# Substitutions in a nanobody against a Lreu_0056 family protein

The target is a Lreu_0056 family protein from Limosilactobacillus reuteri.

Target sequence: MTAQQSSSSNKAQEQSSSTSTASESNLSPQQLGTLVALYQDPDWFKEYLKDGIMYYGTEDGSGKEIAGYNYVTANGDPTSYIYFKQNGDDVTIKQVIPEGDESVAEASLHTKHITVSRLLSDYYVNQSQKDEVNGYADQLKPESQYQSDMENKN

Starting nanobody (numbered sequentially along the chain, not by an antibody scheme): QVQLVESGGGLVQPGGSLRLSCAASGFTVKYYVMAWFRQAPGKEREGVSWLFGASGYTTYVDSVKDRFTISRHNANNTVYLQMNMLKPEDTAIYYCAAGRPGFPGGLNVEFDYWGQGTQVTVSS

Structure prediction before any mutation:
């Protein structure tokens, strides 16, 4: 992880105002998904990540306002998806918020916005934070792994 | 082997309460969608309550809202249905069920595992 986390090169270059776009372009979907999940529900995310059931992927546009969004999910549970899409510094986050009388199928997607800049300033400043976020991102399983995991469940 | 074992059914007067238990083995309830279904004599089996394991979200069919509460105890791998203010129309065999979450991103849940059922009878 030397390209963005070398203390000598990253810090010197990232203080220039002309380098803010470069730091945004260095986030992988797994890193951005991790930052979004820590913002949305950090204790839940860490627990399920530790249990080995956090997955990431991309929604292929089977309809809907979430077409082309990335996501993280706990075990594919339909109530656990956090969808996110970056456009520049803006991150649009969508998540099901079920109401007491609604079925999950009828529940609306709640939309929030946050900036990559804010996520980085909250969670990705010192080396300990960077190591932590990168470690969590490395623990996310790709969606292709889910089918295999379910076939081997116990 | 996956097993779901219900208990706690019985005969109760209208307005009474019962707590059903569903002890699960062979899988972890925390990771599954857990549900209670019921089947009254001469009727189709119907869903009653659902608990989505990854989020903790619960939902209920309209007829039992505010009277029934689904809950779980992860340490002993057990799901409960607290049934209050029972009515004669709640009389049924109650079944515990467990389902896998759908993928990718669907709200579809297939219930693969079922208990044997426990009889609840509400009559004066």
């Amino acid at each position: 992880m030397t390209a963005q986390q070398s203390s000598s090169s990253n810090k010197a270059q990232e203080q220039s105002s002309s380098t803010s776009t470069a730091s945004e372009s260095n986030l992988s979907p797994q890193q951005l998904g991790t930052l979004v999940a820590l913002y949305q529900d950090p204790d839940w995310f860490k627990e399920y990540l530790k249990d080995g059931i956090m997955y990431y992927g991309t929604e292929d546009g089977s309809g809907k306002e979430i077409a082309g969004y990335n996501y993280v999910t706990a075990n594919g549970d339909p109530t656990s998806y956090i969808y996110f899409k970056q456009n520049g510094d803006d991150v649009t986050i969508k998540q099901v918020i079920p109401e007491g009388d609604e079925s999950v199928a009828e529940a609306s997607l709640h939309t929030k916005h946050i900036t990559v800049s804010r996520l980085l300033s909250d969670y990705y400043v010192n080396q300990s934070q960077k190591d932590e976020v990168n470690g969590y991102a490395d623990q996310l399983k790709p969606e292709s792994q889910y089918q295999s995991d379910m076939e081997n469940k116990n | 082997q996956v097993q779901l074992v219900e208990s706690g059914g019985g005969l109760v007067q209208p307005g009474g309460s019962l707590r059903l238990s569903c002890a699960a083995s062979g899988f972890t309830v925390k990771y599954y969608v857990m549900a209670w279904f019921r089947q009254a004599p001469g009727k189709e089996r119907e869903g009653v309550s659902w608990l989505f394991g990854a989020s903790g979200y619960t939902t209920y069919v309209d007829s039992v809202k505010d009277r029934f509460t689904i809950s779980r105890h992860n340490a002993n791998n057990t799901v409960y249905l607290q049934m209050n203010m029972l009515k004669p129309e709640d009389t049924a065999i109650y079944y515990c069920a467990a389902g896998r979450p759908g993928f990718p991103g669907g709200l579809n849940v297939e219930f693969d595992y079922w208990g044997q059922g426990t009889q609840v009878t509400v009559s004066s």

All structures and changes in binding described here are computed, not measured.

1. Isoleucine in place of Leu107, in the binder's CDR3, yields a variant predicted to grip the target about as firmly as the template, which for now is the starting nanobody. Leucine packs against the target's Pro78, Val104 and Ala105, while isoleucine, branching closer to the backbone, only grazes them. Elsewhere, binder Lys30 loses its salt bridge to target Asp51, and binder Tyr31 gains packing on target Tyr48. The gains and losses may roughly cancel, and Leu107 stays.

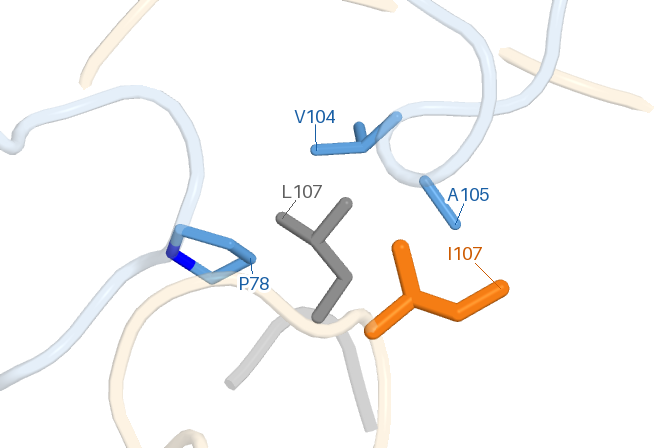
Isoleucine (new side chain, orange) in place of Leu107 (old side chain, gray), with target Pro78, Val104 and Ala105 in blue. Dashes in these pictures mark polar contacts in a single prediction; the text goes by what most predictions agree on, which may be fewer bonds.

2. In the variant with tyrosine in place of both Lys30 (CDR1) and Ser55 (CDR2), predicted recognition of the target is poorer than in the template. Lys30 forms salt bridges with the target's Glu47 and Asp51, and Ser55 hydrogen-bonds to target Thr79. The variant cannot be placed reliably on the target, so its contacts are unknown. Removing a positive charge beside acidic residues is a plausible cost, as is putting a large ring where serine sits, but the two cannot be separated. Neither is kept.

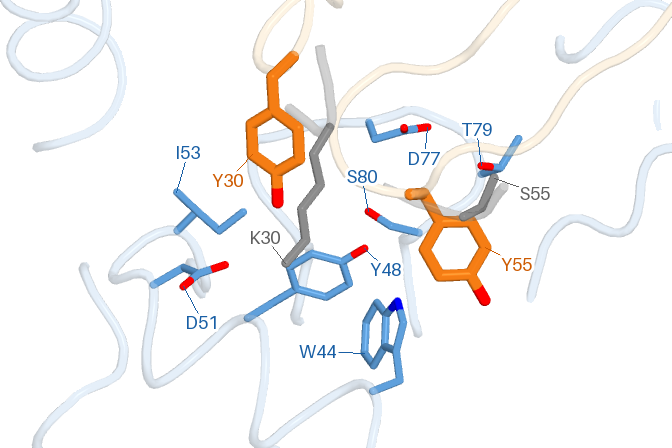
Tyrosines in place of Lys30 and Ser55, with target Trp44, Tyr48, Asp51 and Thr79.

3. With leucine in place of Tyr57, in CDR2, predicted binding comes out about equal to the template's. Tyrosine lies against target Thr79, Pro98 and Val104 and hydrogen-bonds to the backbone of target Glu102. Leucine retains only the Thr79 and Pro98 packing, while binder Phe103 picks up contact with target Tyr55. A medium-sized hydrophobic side chain seems adequate here, but it offers no advantage and the template is unchanged.

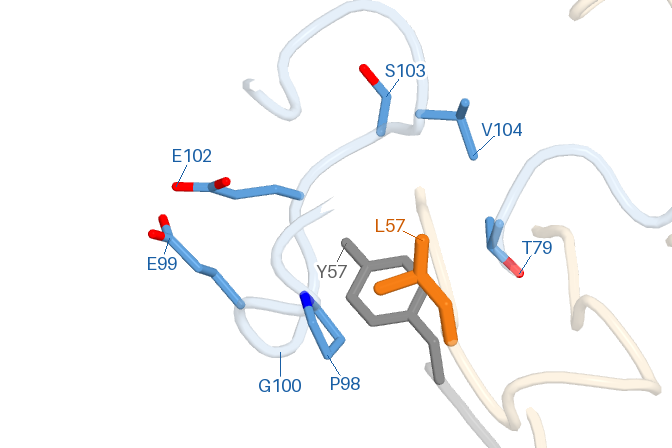
Leucine in place of Tyr57, with target Thr79, Pro98, Glu102 and Val104.

4. Phenylalanine in place of Pro101 and serine in place of Phe103, both in CDR3, yield a binder expected to hold the target about as firmly as the template does. Proline packs on target Asn75, Gly76 and Asp77, whereas the new ring rests on Asp77 and Pro78. Ser103 gives up most of the old contact with target Tyr146. However, binder Pro104 now packs on that tyrosine, and binder Gly105 makes a backbone hydrogen bond with target Gly76. The loop appears to compensate through its other residues, and the pair is not carried forward.

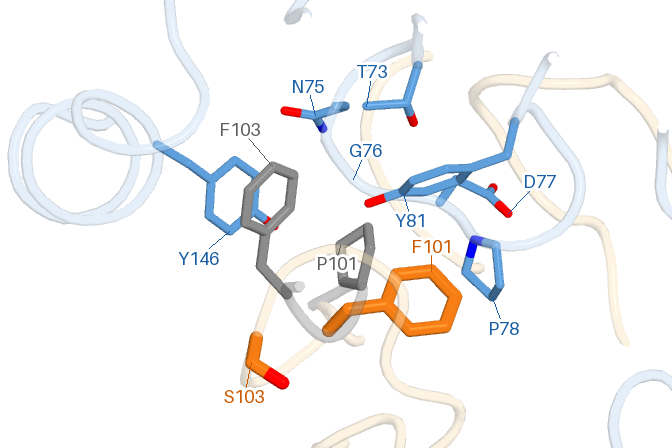
Phenylalanine in place of Pro101 and serine in place of Phe103, with target Gly76, Asp77, Pro78 and Tyr146.

5. In the variant with serine in place of Ala54, in CDR2, modelled recognition is on a par with the template's. Both residues use their backbone to hydrogen-bond with target Trp44 and Asp77, and both pack on Ala74 and Asp77. Serine also reaches target Tyr48, but its hydroxyl finds no hydrogen-bonding partner on the target. There is evidently room for a little more than a methyl group, though the template keeps alanine.

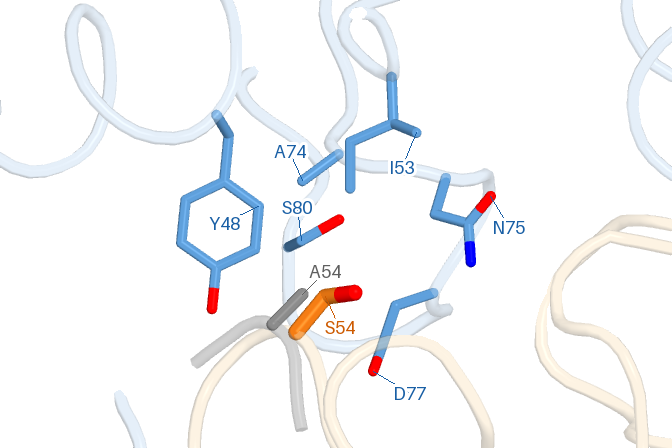
Serine in place of Ala54, with target Tyr48, Ala74 and Asp77.

6. With glutamine in place of Tyr113, at the end of CDR3, computed binding comes out about the same as for the template. Neither side chain makes a lasting contact with the target in this pose, which probably explains why trading an aromatic ring for an amide matters so little. Tyrosine stays.

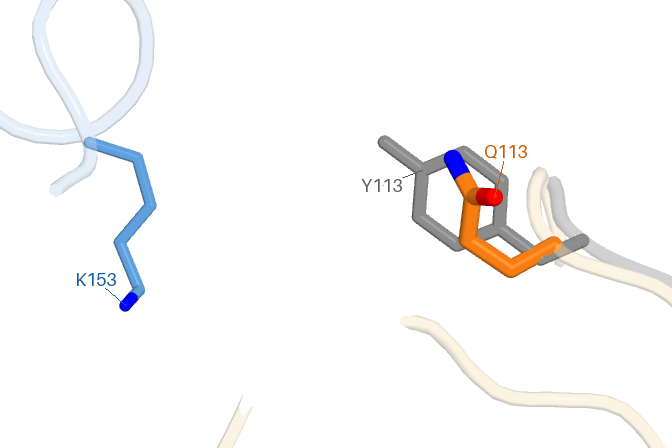
Glutamine in place of Tyr113, with target Lys153.

7. Histidine in place of Tyr113 yields a binder whose predicted grip roughly matches the template's. The smaller ring also has no stable partner on the target. Together with the glutamine variant, this suggests that the position contributes little on this template, which again remains as it is.

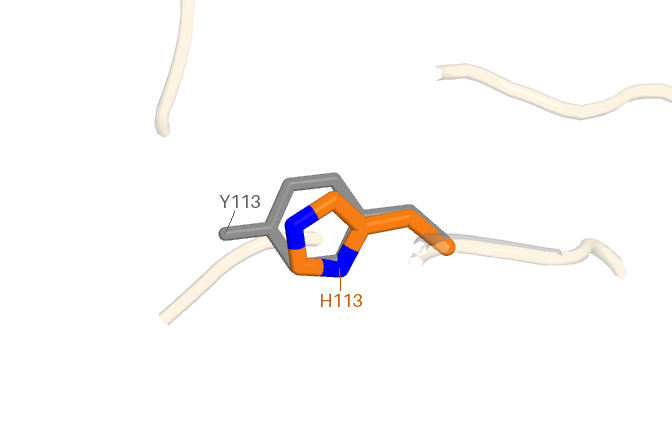
Histidine in place of Tyr113, with the old binder overlaid on the new pose and no target residue near enough to draw.

8. In the variant with leucine in place of Phe52 and glutamate in place of Tyr57, both in CDR2, recognition is predicted to be poorer than in the template. Phe52 covers target Asp77, Pro78, Thr79 and Val104, and Tyr57 shares part of that surface. No dependable pose emerges for the variant. Leucine may cover the patch less well, and glutamate brings negative charge toward the target's acidic loop around Glu99 and Glu102. Either could be responsible, and both are dropped.

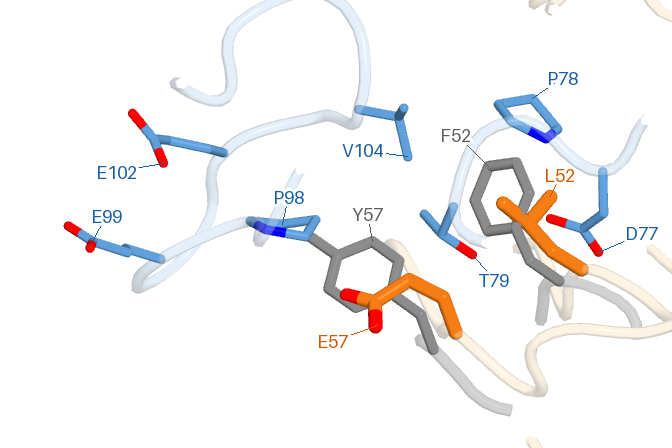
Leucine in place of Phe52 and glutamate in place of Tyr57, with target Pro78, Thr79, Glu99, Glu102 and Val104.

9. With arginine in place of Gly106, in CDR3, modelled binding comes out level with the template's. Glycine only brushes target Pro78, and arginine does no more. The long side chain presumably points into solvent, where its charge gains nothing from this acidic target. Glycine is retained.

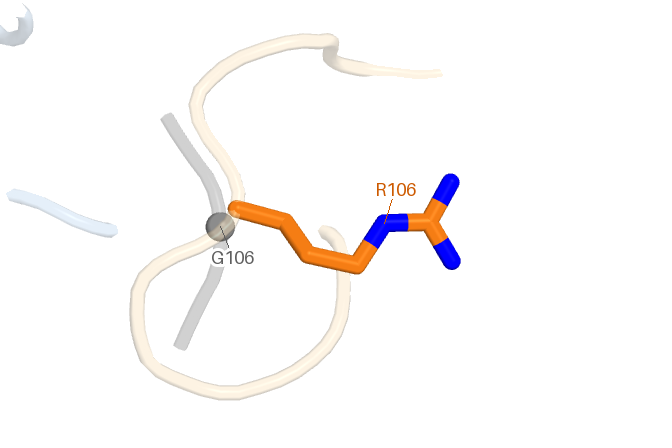
Arginine in place of Gly106, with no target residue close enough to appear.

10. Serine in place of Pro101 yields a binder predicted to grip the target more firmly than the template. Serine gives up proline's packing on target Asn75 and Asp77, but still touches Gly76 and keeps the backbone hydrogen bond to target Tyr146. It also forms a new backbone-to-backbone hydrogen bond with Gly76. Proline has no amide hydrogen to donate and restricts the backbone, so replacing it plausibly lets CDR3 pair with this target loop. The pose shifts, and binder Tyr57 loses its contacts with target Thr79 and Glu102. This variant becomes the template.

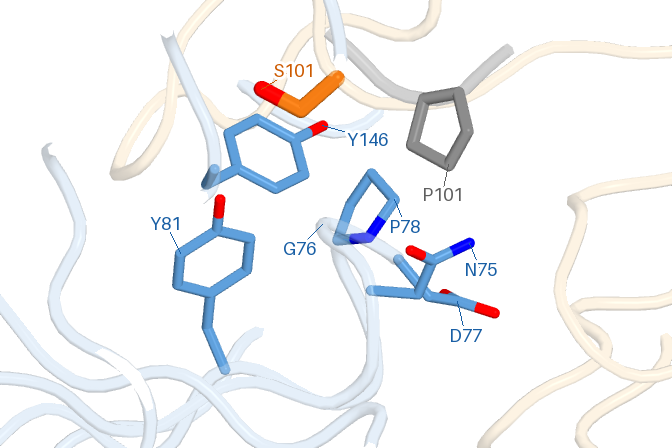
Serine in place of Pro101, with target Asn75, Gly76, Asp77 and Tyr146.

11. In the variant with glycine in place of Phe52 and histidine in place of Ser101, predicted recognition is far poorer than in the template. The modelled position is too uncertain to read contacts from. Glycine removes the entire side chain that covers target Pro78 and Val104, and histidine adds bulk where serine sits close against target Gly76. Both variants that replace Phe52 fare worse, which hints that its ring matters, but each carries a second substitution. The template stands.

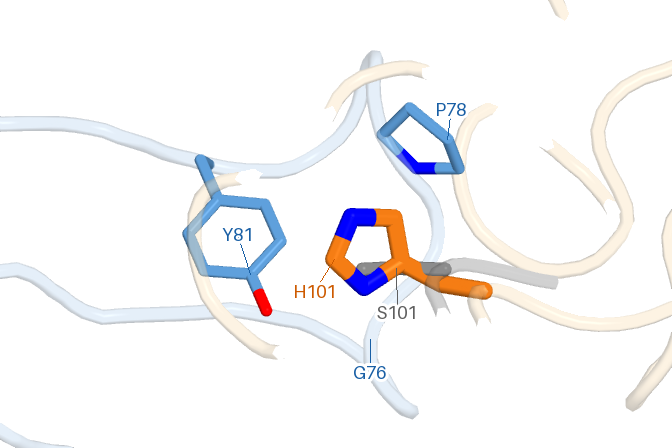
Histidine in place of Ser101, with target Gly76, Pro78 and Tyr81.

12. With tryptophan in place of Arg100, in CDR3, computed binding comes out weaker than for the template. Arginine packs on target Met150, and tryptophan touches both Met150 and Tyr146, which looks like a local gain. But the pose shifts, and neighboring Ser101 loses its packing and backbone pairing with target Gly76, bonding to it through the side chain instead. The rigid indole may be accommodated at the expense of that pairing, and the lost positive charge could also count. Arg100 stays.

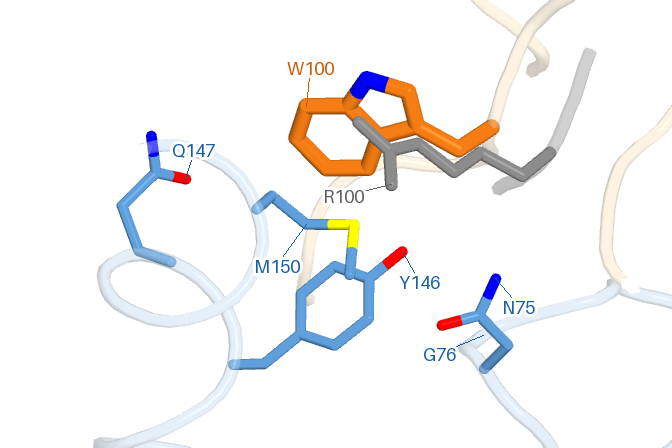
Tryptophan in place of Arg100, with target Gly76, Tyr146 and Met150.

13. Tyrosine in place of Phe103 yields a binder expected to grip the target far more firmly than the template. In the template, phenylalanine makes only glancing contact with target Tyr81 and Tyr146. Tyrosine instead packs on target Asp60 and hydrogen-bonds to it. The added hydroxyl is a good donor for a carboxylate, so it probably gives an underused ring somewhere to settle. Farther away, binder framework residue Lys65 gains a salt bridge with target Asp101, while binder Leu107 loses contact with target Ala105. Tyr103 joins Ser101 in the new template.

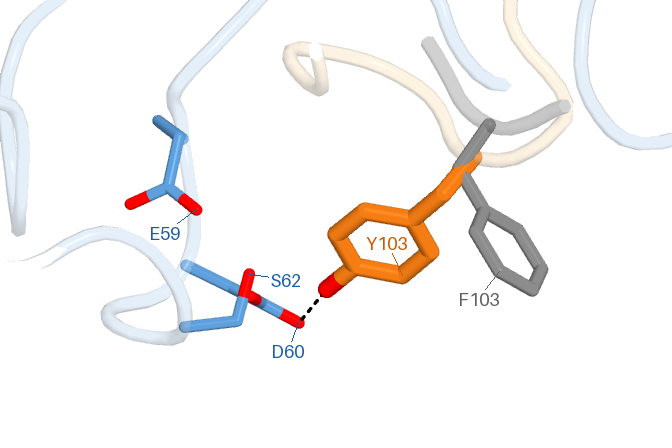
Tyrosine in place of Phe103, with target Glu59, Asp60 and Ser62.

14. In the variant with leucine in place of both Gly106 and Asn108, in CDR3, modelled recognition is much poorer than in the template. The original residues have little or no contact with the target, and neither leucine finds a steady partner. Nearby, binder Gly105 loses its backbone hydrogen bond to target Tyr83, and binder Ser101 comes off target Tyr81. Glycine and asparagine both suit tight turns, so the loop's shape may be disturbed. Arginine is tolerated at 106 on the starting template, however, so the loss cannot simply be pinned on the glycine. Both leucines are discarded.

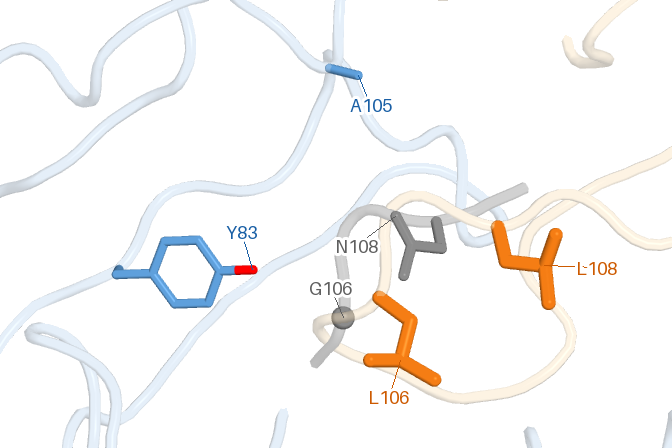
Leucines in place of Gly106 and Asn108, with target Tyr83 and Ala105.

15. With glycine in place of Ala54, predicted binding comes out far weaker than for the template. The backbone hydrogen bonds to target Trp44 and Asp77 survive, but the methyl group's packing on Asp77 is gone. Binder Tyr31 and Arg100 also lose contacts with target Asn75, although other CDR2 residues gain some with target Tyr48 and Thr79. Since serine is tolerated here, the likely need is for a side chain that fills the space and steadies the turn. Alanine remains.

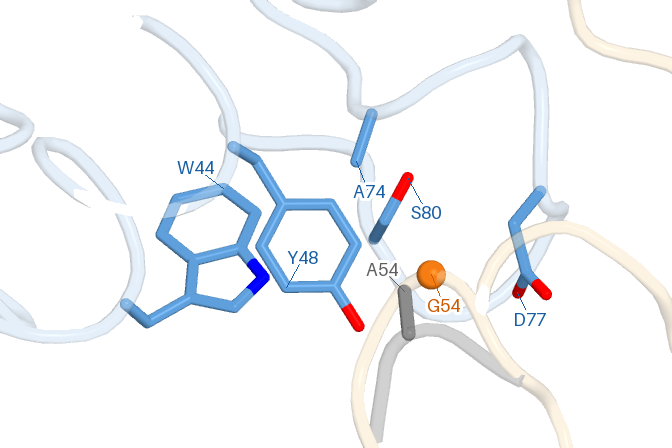
Glycine in place of Ala54, with target Trp44, Tyr48, Ala74 and Asp77.

16. Threonine in place of Ala54 and isoleucine in place of Ser55 yield a binder predicted to hold the target more firmly than the template. Threonine keeps the backbone bonds to target Trp44 and Asp77, extends the packing to Tyr48 and Ala74, and adds a side-chain hydrogen bond to Asp77. Isoleucine trades serine's hydrogen bond to target Thr79 for packing on Trp44, Thr79 and Ser80. The tip of CDR2 thus seems to fill its site more completely, though neither substitution is tested alone and the credit belongs to the pair. Both enter the template.

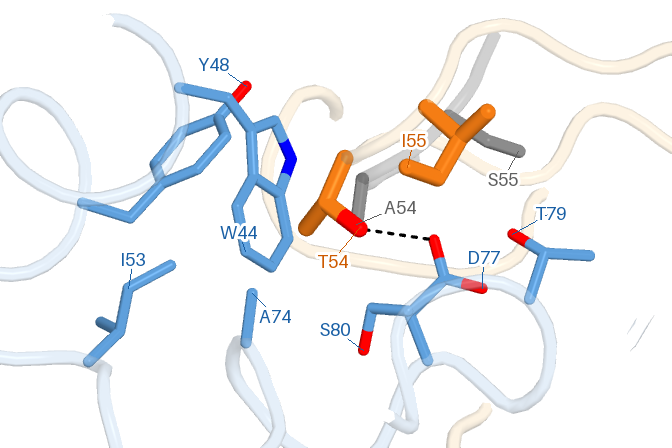
Threonine in place of Ala54 and isoleucine in place of Ser55, with target Trp44, Tyr48, Ala74, Asp77, Thr79 and Ser80.

17. In the variant with phenylalanine in place of Ser101 and isoleucine in place of Gly106, computed recognition is far poorer than in the template. Phenylalanine packs on target Gly76, Asp77 and Pro78, but lacks serine's backbone pairing with Gly76 and its contact with target Tyr81. Isoleucine, unlike glycine, packs on Pro78, while binder Gly53 loses its backbone bond to target Asp77. The added bulk may displace useful hydrogen bonds. Phe101 is tolerated in variant 4, but that template has no such pairing at 101 to lose. The two effects cannot be separated, and neither substitution is kept.

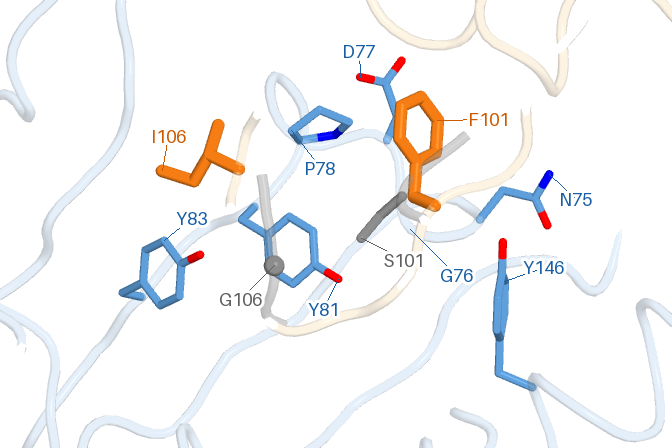
Phenylalanine in place of Ser101 and isoleucine in place of Gly106, with target Gly76, Asp77, Pro78 and Tyr81.

18. With aspartate in place of Tyr32, in CDR1, binding is predicted to be much weaker than for the template. Tyrosine only skims target Asn75, and aspartate only skims target Gly76, so direct contacts do not explain the loss. The binder adopts a different pose, perhaps because the ring supports its own loops or because another negative charge is unwelcome near this acidic surface. Tyr32 stays.

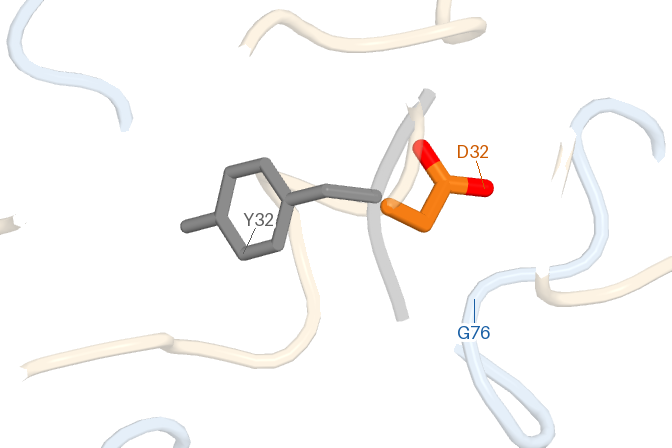
Aspartate in place of Tyr32, with the old binder overlaid on the new pose and target Gly76 shown.

The best design overall is variant 16, which carries Thr54, Ile55, Ser101 and Tyr103. It is predicted to bind far better than the starting nanobody, and its interface is modelled with confidence.

Final sequence: QVQLVESGGGLVQPGGSLRLSCAASGFTVKYYVMAWFRQAPGKEREGVSWLFGTIGYTTYVDSVKDRFTISRHNANNTVYLQMNMLKPEDTAIYYCAAGRSGYPGGLNVEFDYWGQGTQVTVSS

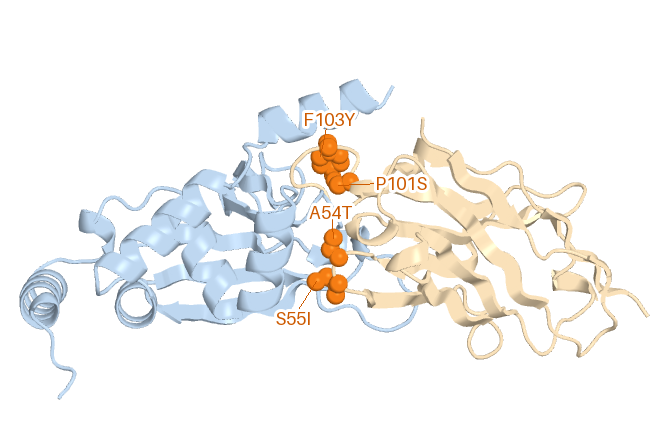
The whole final complex, with the target in pale blue, the binder in pale orange and the side chains that differ from the start as orange spheres.

So what does this target want? The predictions favor a binder that grips the target's stretch from Ala74 to Tyr81 with both CDR2 and CDR3. In CDR2, they favor keeping the aromatic Phe52 over target Pro78 and Val104, and pairing threonine at 54, bonded to target Asp77, with hydrophobic isoleucine at 55 against target Trp44. Position 57 tolerates leucine as well as tyrosine, at least in the starting design. In CDR1, Lys30 supplies a positive charge for target Glu47, and Tyr31 hydrogen-bonds to target Asp51.

In CDR3, the predictions favor arginine at 100, along target Asn75 and Met150, and a small serine at 101, whose backbone pairs with target Gly76. Tyrosine at 103 gives the largest predicted gain, although its bond to target Asp60 is not among the final model's steady contacts, so that explanation is tentative. In the final model, binder Gly105 hydrogen-bonds through its backbone to target Tyr71, Tyr81 and Tyr83, and binder Leu107 fills the hydrophobic patch around target Pro78, Val96 and Ala105.

The predictions argue against glycine at 54, tryptophan at 100 and aspartate at 32. On the weaker evidence of paired substitutions, they also discourage shrinking Phe52, putting glutamate at 57 or tyrosines at 30 and 55, swapping Ser101 for a ring, and adding hydrophobic bulk at 106 and 108. Extra packing is not enough here when it comes at the cost of the backbone hydrogen bonds around target Gly76 and Asp77.